A tyrosine on a short helix stands out at this site on a flavodoxin-like domain-containing protein, offering a binder both an aromatic ring to lean on and a backbone to hydrogen bond with. Nearby lie a loop rich in serine and threonine, a run of glycines and an acidic patch.

The target sequence is: MSKPLIVYYSYSGTTRSLAEDIAIITDGDIRELIPEKPYSFTYNGATKEARSEIERGYCPKLLSGNEPIDDYDYIFIGTPNWFKSFAPPILSFLRSVDLKGKTVIPFCTHGGGGFGQIEINIAQECPDAKLLPGLAVTGDFEEQQVQDWLLCLSCLKQL

The starting design, a 65-residue minibinder, is: RRLTAEELFERLVRRSRNPEARARMRRALEAIRRSGRPVTDDDYLTILANHDGESLDPDDFYEDD

This is the structural model for those sequences.
């Protein structure tokens, strides 16, 4: 497999930990999507902000993480599950790059709801990309889950 | 009945298989208690969102049950 790119948004570090595990195992490059305006530190504040942005399809301005992806064939895209979808910085990334011909591998962290609509919503934003089976984990995930998933993708010759 | 935020917090901390995550959540709660103000529902959910899956929807926490 050529060196992948791992792109993610993390609210408080759980998705970052998952992205770091993927990058170590795949020897990939890692990029955090950093919105210009961070979400509130409180649950009620962040929920209000995120719900509003998701409902109106808002693309927050990114301070970093959306640099050109021309050199990568495999793009891992990571997000927490927010209201059954990806977080708004992911939309900003998806609309700022050209994923035609790339292989996209989603991953998410969740409280119990799995992927929700994340995989479907990514596919809708990048219809000319090949979408592979992703990984959805809770915050108590173990590195073995990540290793098993990536091995499964490798054994199926999709990586 | 639906669990309170405190009951949900205690259940998820108790069931976590990640001892580092449990310790982080307990330390965050103790920090609020040391401040001298009452712990609110928003505090419990903030700690859960910050340390368990980054979910912003409490209904998400019930879907594995």
């Amino acid at each position: 497999m050529s060196k992948p790119l791992i792109v993610y948004y993390s609210y408080s570090g759980t998705t970052r930990s998952l992205a770091e595990d993927i990058a170590i195992i795949t020897d990939g490059d890692i990029r955090e999507l950093i919105p210009e305006k961070p979400y509130s530190f409180t649950y009620n504040g962040a929920t209000k902000e995120a719900r509003s942005e998701i409902e109106r399809g808002y693309c927050p301005k990114l301070l970093s993480g959306n640099e050109p992806i021309d050199d990568y064939d495999y793009i891992f895209i990571g997000t927490p599950n927010w209201f059954k979808s990806f977080a708004p910085p992911i939309l900003s990334f998806l609309r700022s790059v050209d994923l035609k011909g790339k292989t996209v591998i989603p991953f998410c962290t969740h409280g119990g709801g799995g992927f929700g609509q994340i995989e479907i919503n990514i596919a809708q934003e990048c219809p000319d990309a090949k979408l592979l089976p992703g990984l959805a984990v809770t915050g108590d995930f173990e590195e073995q889950q990540v290793q098993d998933w990536l091995l499964c993708l490798s054994c199926l010759k999709q990586l | 009945r639906r669990l309170t935020a405190e009951e949900l917090f205690e259940r998820l901390v108790r069931r976590s298989r990640n001892p580092e995550a449990r310790a982080r959540m307990r330390r965050a709660l103790e920090a609020i208690r040391r401040s001298g103000r009452p712990v609110t529902d928003d505090d419990y959910l903030t700690i859960l969102a910050n340390h368990d899956g980054e979910s912003l929807d409490p209904d998400d926490f019930y879907e594995d049950d």

All structures and outcomes here come from computational prediction, and none has been confirmed by experiment.

At the start, the binder's third helix lies against that tyrosine, the target's Tyr43, and its tail runs past the target's loops. Each candidate is built on the reference, the best design so far, and compared with it.

## Candidate 1: p.Asn50Gln

The p.Asn50Gln variant is predicted to bind much more strongly than the starting design. In the binder's third helix, Asn50 rests against the target's Ser12 and hydrogen bonds to it through its backbone. Gln50 keeps this and, being a carbon longer, also hydrogen bonds to the target's Tyr11 and the backbone of Phe41, while lying against Phe41. The binder's Thr46 settles onto the target's Phe41 and Thr42 as well. The extra reach probably explains the gain, and Gln50 is carried forward.

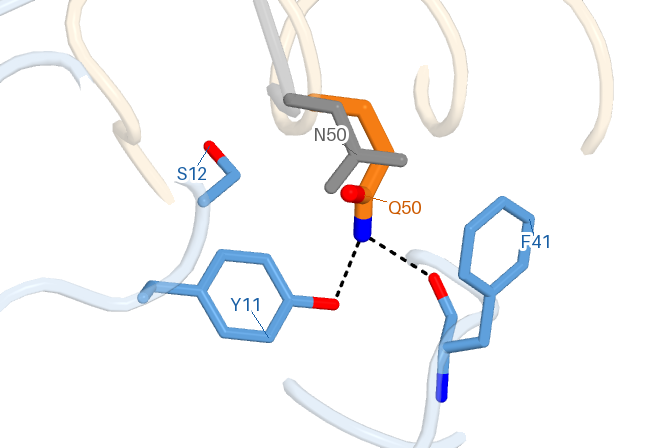
The p.Asn50Gln replacement, with the old side chain in gray, the new one in orange and the target's Tyr11, Ser12 and Phe41 in blue. Only one of the repeated predictions is pictured each time, with dashes for its possible hydrogen bonds; the description keeps to bonds found in a majority of the models.

## Candidate 2: p.Arg17Lys, p.Asp42Glu and p.Glu63Asp

Predicted affinity falls sharply following p.Arg17Lys, p.Asp42Glu and p.Glu63Asp. Every charge is conserved, but the geometry changes. Arg17, in a binder loop, forms salt bridges with the target's Asp140 and Glu142, which lysine only grazes. In the tail, the shorter Asp63 loses the salt bridge to the target's Lys84. In the third helix, Glu42 holds the target's Asn44 but releases the Tyr43 backbone. Any of these losses could contribute, and the reference stands.

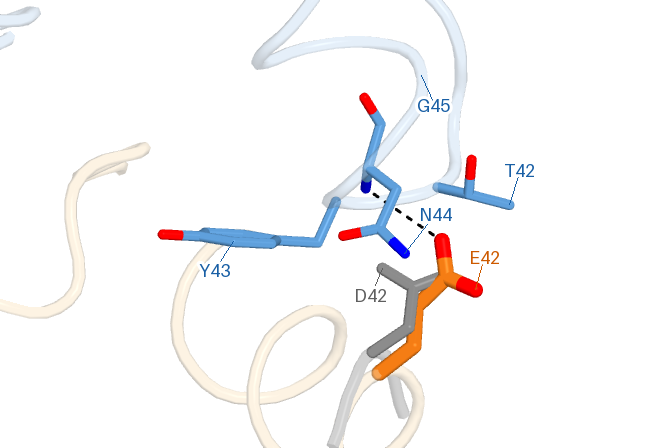
The p.Asp42Glu replacement beside the target's Thr42, Tyr43, Asn44 and Gly45.

## Candidate 3: p.Arg17Tyr, p.Asp42Glu and p.Phe61Trp

By the model's reckoning, the variant with p.Arg17Tyr, p.Asp42Glu and p.Phe61Trp is a far weaker binder than the reference. The binder's Tyr17 keeps a backbone hydrogen bond to the target's Asp140 but cannot form salt bridges, and Glu42 again misses the target's Tyr43 backbone. Trp61, in the binder's tail, adds contact with Tyr43, apparently too little to compensate. The effects cannot be separated, and none of these replacements is kept.

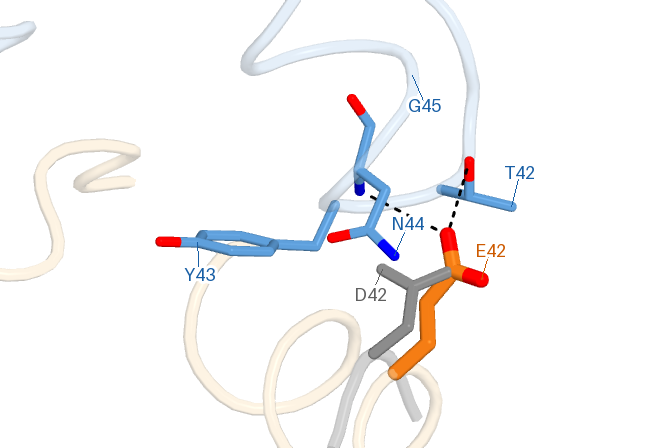
This candidate's p.Asp42Glu replacement, with target residues Thr42 through Gly45.

## Candidate 4: p.Thr46Arg

The p.Thr46Arg variant is expected to bind worse than the reference. The binder's Thr46 fits against the target's Phe41 and Thr42 and hydrogen bonds to the Tyr43 backbone. Arginine retains only the Phe41 contact. One helical turn away, the binder's Gln50 loses its hydrogen bonds to the target's Tyr11 and Phe41, suggesting that a long side chain disturbs its neighbor. Thr46 stays.

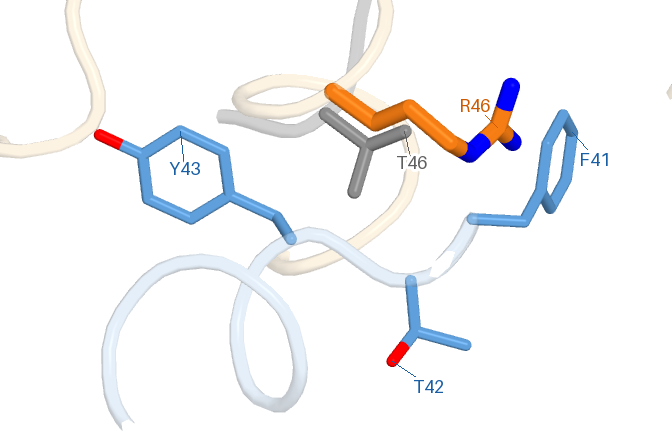
The p.Thr46Arg replacement next to the target's Phe41, Thr42 and Tyr43.

## Candidate 5: p.Gln50Asn, p.His51Arg and p.Leu56Gln

Against the reference, the combination of p.Gln50Asn, p.His51Arg and p.Leu56Gln loses heavily on predicted binding. The model cannot place this binder reliably, so only the old contacts offer clues. Asn50 undoes the earlier gain, and polar glutamine replaces a tail leucine that nestles among the target's Tyr43, Ala46, Thr47 and Trp82. Both are plausible costs, whereas the binder's His51 has little contact to lose. The reference is unchanged.

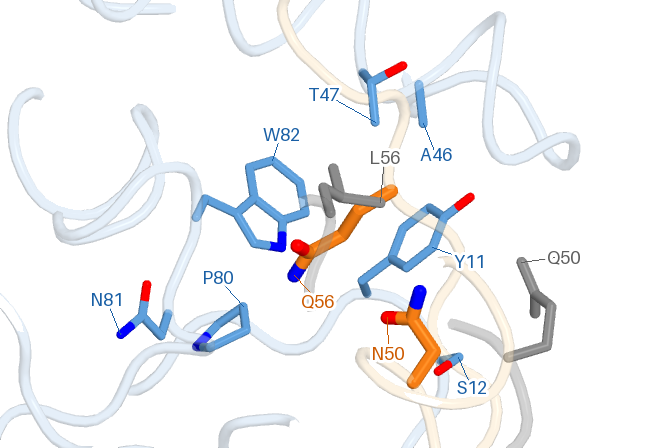
The p.Leu56Gln and p.Gln50Asn replacements, laid onto the earlier design's pose, near target residues including Tyr11, Ser12, Thr47 and Trp82.

## Candidate 6: p.Asp52Asn

The p.Asp52Asn variant is computed to bind about as strongly as the reference. Asp52, at the end of the binder's third helix, hydrogen bonds to the backbone of the target's Gly139. With asparagine, that bond disappears, as does a backbone bond between the binder's Gly53 and the target's His110. Neither these bonds nor the charge seems to count for much. The reference keeps Asp52.

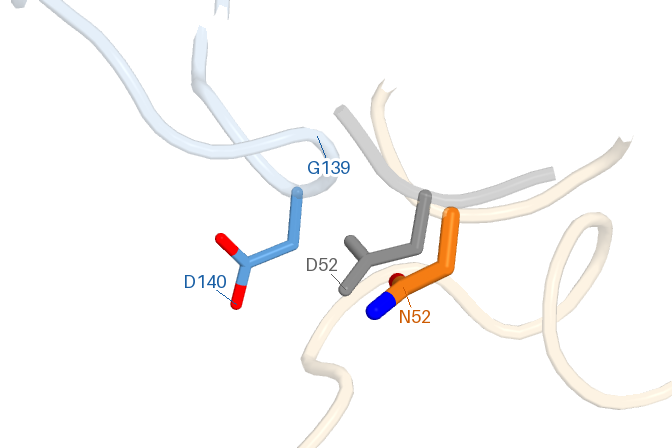
The p.Asp52Asn replacement near the target's Gly139 and Asp140.

## Candidate 7: p.Ser16Asn

Following p.Ser16Asn, modelled affinity increases over the reference. Ser16, in the binder loop facing the acidic patch, scarcely reaches the target's Asp140, while the larger asparagine rests against it. A closer fit without added negative charge may be the benefit, even though the backbone bond from the binder's Gly53 to the target's His110 is lost. Asn16 joins the reference.

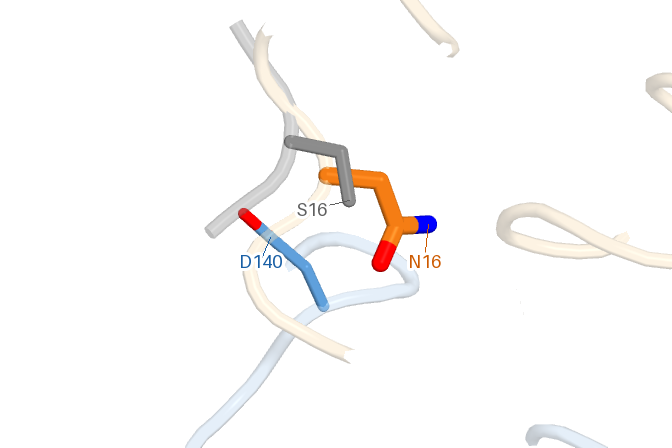
The p.Ser16Asn replacement beside the target's Asp140.

## Candidate 8: p.Glu54Gln

The model rates the p.Glu54Gln variant a much weaker binder than the reference. Glu54, in the binder's tail, sits in the target loop from Ser10 to Thr15, hydrogen bonding to the hydroxyls at either end and the backbone from Tyr11 onward. Such a cradle of hydrogen bond donors suits a carboxylate.

Glutamine stays in the cradle and keeps the hydroxyl bonds, but of that loop's backbone bonds only the one to Tyr11 survives. The binder's Asn16 and Arg17 also lose contacts with the target's Asp140. A neutral amide appears to be a poor occupant of this pocket, and Glu54 remains.

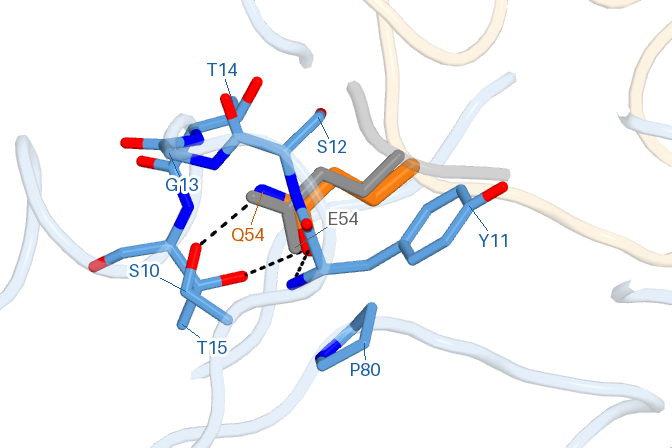
The p.Glu54Gln replacement with the target's Ser10 to Thr15 loop and Pro80.

## Candidate 9: p.Asp59Leu

The p.Asp59Leu variant binds far worse than the reference, according to the prediction. Asp59, in the binder's tail, only brushes the target's Lys84, and leucine finds no lasting partner. The binder's Gln50 also loses its hydrogen bond to the target's Tyr11. Removing a negative charge near a lysine may matter, but the contacts do not explain so large a drop. Asp59 is retained.

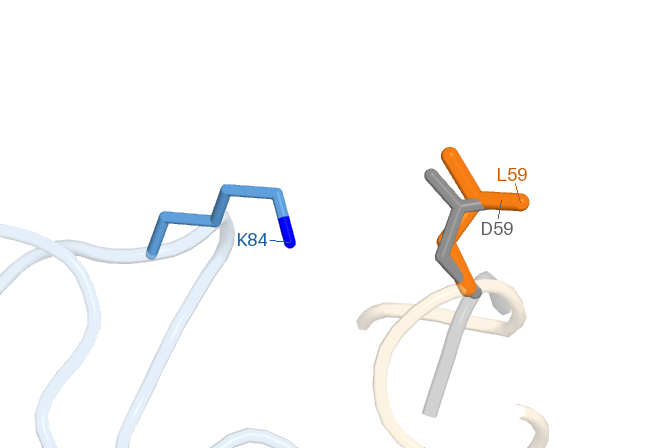
The p.Asp59Leu replacement near the target's Lys84.

## Candidate 10: p.Thr46His, p.Gln50Leu and p.Ser55Tyr

Together, p.Thr46His, p.Gln50Leu and p.Ser55Tyr are predicted to lose to the reference by a wide margin. No trustworthy bound arrangement emerges. Leucine cannot make the side-chain hydrogen bonds of the binder's Gln50, histidine is bulkier than Thr46, and tyrosine puts a large ring where the tail's Ser55 makes only glancing contact. The blame cannot be divided, and all three are dropped.

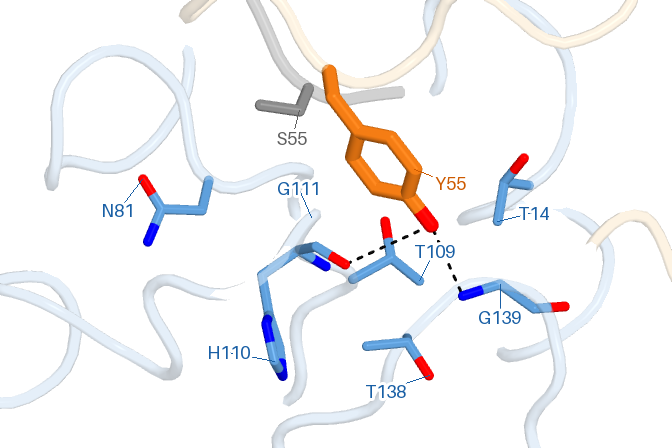
The p.Ser55Tyr replacement among target residues including Asn81, Thr109, His110 and Gly111.

## Candidate 11: p.Asp60Ser, p.Phe61Tyr and p.Asp64Lys

The variant carrying p.Asp60Ser, p.Phe61Tyr and p.Asp64Lys is expected to bind about as strongly as the reference. In the binder's tail, Ser60 gives up aspartate's hydrogen bonds to the backbone of the target's Gly111 and Gly113. The ring at position 61 shifts from the target's Tyr43 to Gly111, and position 64 goes from faint contact to none that persists. This end of the tail seems tolerant, although opposing effects could cancel. Nothing is carried forward.

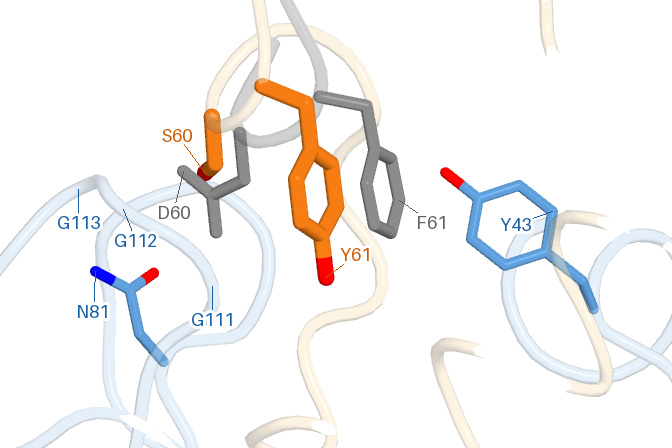
The p.Asp60Ser and p.Phe61Tyr replacements with the target's Tyr43, Asn81 and Gly111 to Gly113.

## Candidate 12: p.Glu54Trp

Computed affinity decreases from the reference following p.Glu54Trp. Tryptophan abandons the cradle that holds glutamate and leans on the target's Tyr43. The tail rearranges, bringing the binder's Ser55 to the target's Asn81, and its Leu56 and Pro58 to the target's Phe83, while hydrogen bonds from the binder's backbone to the target's Ser12, Tyr43 and Thr109 disappear. The new contacts may partly offset the losses. Glu54 stays.

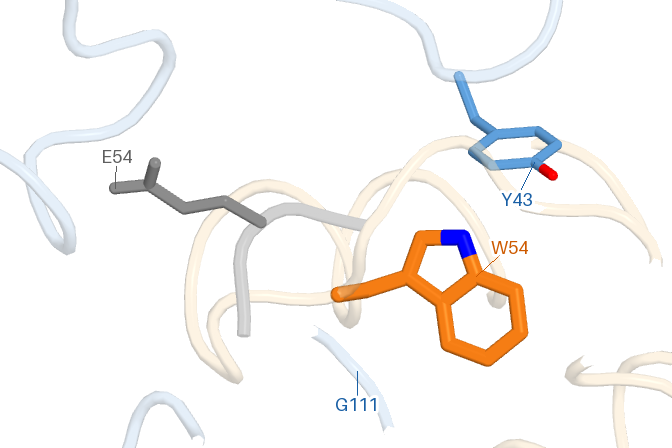
The p.Glu54Trp replacement near the target's Tyr43 and Gly111, with the old binder laid onto the new pose.

## Candidate 13: p.Glu54Met

By the model's reckoning, the p.Glu54Met variant is about as good a binder as the reference. Methionine also leaves the cradle for the target's Tyr43, with a similar shift of the tail toward Phe83, and the binder's Ser55 now hydrogen bonds to the target's Gly111 backbone. A flexible hydrophobic chain may suit this alternative arrangement better than bulky tryptophan, whereas glutamine remains in a pocket it satisfies poorly. The reference keeps glutamate.

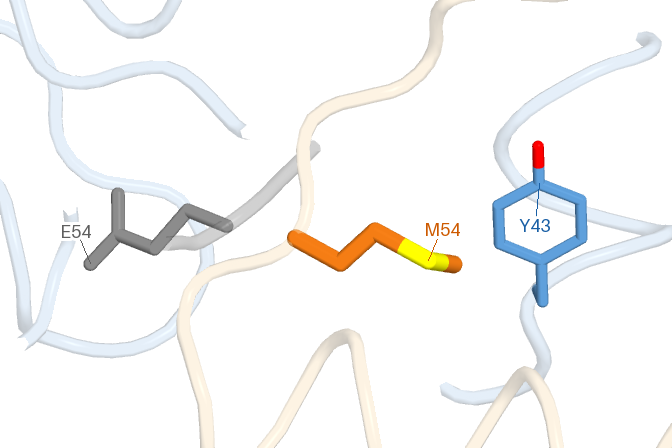
The p.Glu54Met replacement beside the target's Tyr43, with the old binder laid onto the new pose.

## Candidate 14: p.Arg17Glu

The p.Arg17Glu variant is predicted to bind worse than the reference. The binder's backbone still hydrogen bonds to the target's Asp140, but the salt bridges to Asp140 and Glu142 give way to an acid facing other acids. The binder's Asn16 also slips off Asp140. Exchanging attraction for repulsion is the likely cause, and Arg17 is kept.

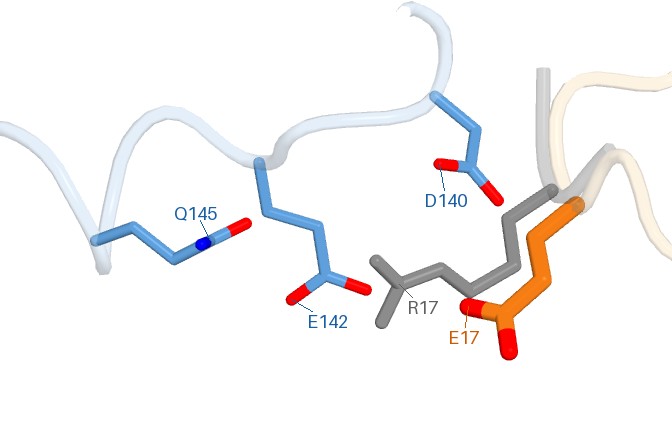
The p.Arg17Glu replacement with the target's Asp140, Glu142 and Gln145.

## Candidate 15: p.Leu12Arg

Against the reference, p.Leu12Arg wins on modelled binding. Leu12, in the binder's first helix, has no consistent contact with the target, while the longer arginine reaches the target's Gly111. In the binder's tail, Pro58 takes over from Asp57 against the target's Phe83, and Asp60 loses its hydrogen bonds to the glycine run. Added reach may help, though these mixed changes give no clear explanation. Arg12 enters the reference.

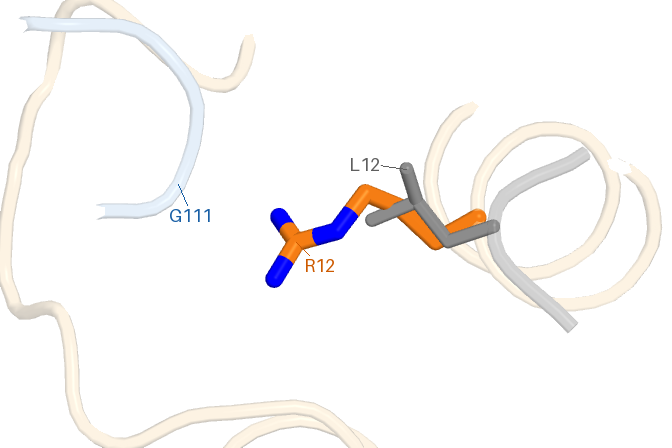
The p.Leu12Arg replacement near the target's Gly111.

## Candidate 16: p.Thr46Gln

The p.Thr46Gln variant is computed to bind much less strongly than the reference. The binder's Gln46 looks well connected, hydrogen bonding to the target's Tyr11 and the backbones of Phe41 and Tyr43. However, the binder's Gln50 loses its hold on those same Tyr11 and Phe41 residues. As with arginine, a longer side chain here seems to displace a valuable neighbor. Thr46 remains.

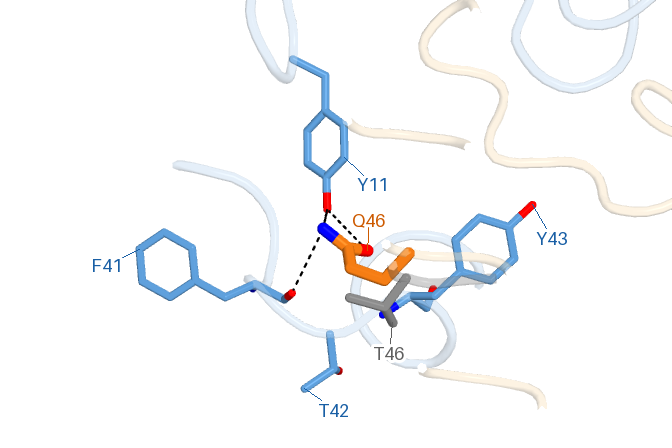
The p.Thr46Gln replacement among the target's Tyr11, Phe41, Thr42 and Tyr43.

## Candidate 17: p.Arg12Glu, p.Gly53Asn and p.Asp60Thr

Following p.Arg12Glu, p.Gly53Asn and p.Asp60Thr, predicted affinity rises above the reference. The binder's Glu12 loses arginine's contact with the target's Gly111. At the start of the tail, Asn53 supplies a side chain that lies against the target's His110, and further along Thr60 touches the target's Gly112 as well as Gly111. A closer fit along this loop may outweigh the loss, but no single replacement can take the credit. All three are carried forward.

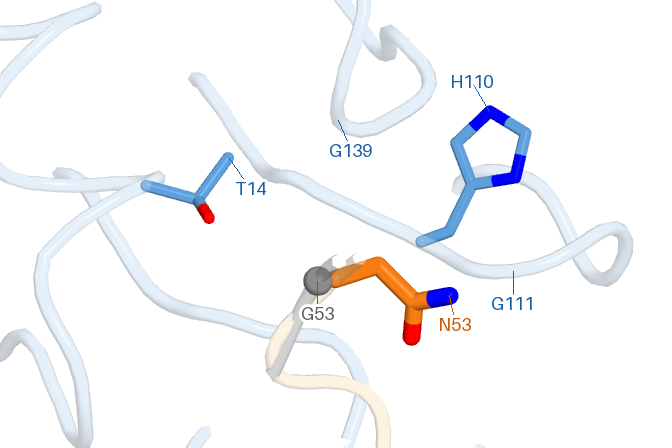
The p.Gly53Asn replacement with the target's Thr14, His110, Gly111 and Gly139.

## What this target wants

Candidate 17 is the best design overall, with predicted binding far better than the start. It carries p.Leu12Glu, p.Ser16Asn, p.Asn50Gln, p.Gly53Asn and p.Asp60Thr.

Its sequence is: RRLTAEELFEREVRRNRNPEARARMRRALEAIRRSGRPVTDDDYLTILAQHDNESLDPDTFYEDD

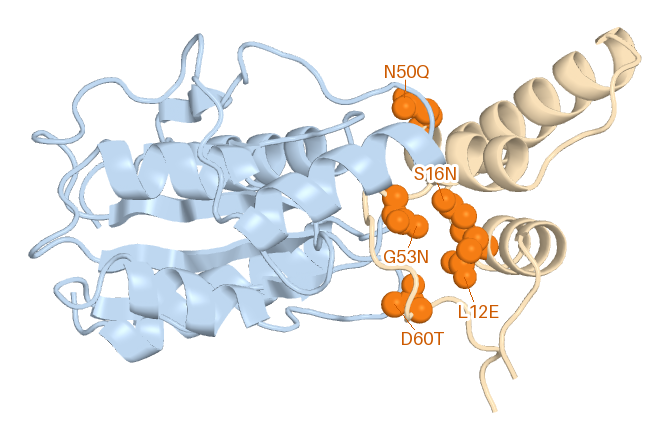
The whole final complex, with the target in pale blue, the binder in pale orange and the side chains that differ from the start as orange spheres.

On the binder's third helix, the predictions favor glutamine at position 50, long enough to hydrogen bond to the target's Tyr11 and Phe41, paired with a compact threonine at 46. The binder's Asp42, Leu45 and Leu56 complete the surface around the target's Tyr43, though none is tested alone. Facing the target's Asp140 and Glu142, the favored pair is asparagine at 16 and arginine at 17.

In the tail, the predictions favor glutamate at 54 for the target's Ser10 to Thr15 cradle, with methionine a comparable option in a different arrangement. They also favor aspartate at 59, which in the final design joins the binder's Asp57 in salt bridges to the target's Lys84. Asparagine at 53, threonine at 60 and glutamate at 12 are supported only as a set, while position 52 and the far end of the tail appear to allow some freedom.

The predictions argue against long side chains at 46, a shorter amide at 50, an acid at 17, glutamine or tryptophan at 54 and leucine at 59. They favor side chains whose length and charge match the target while leaving their neighbors' contacts intact.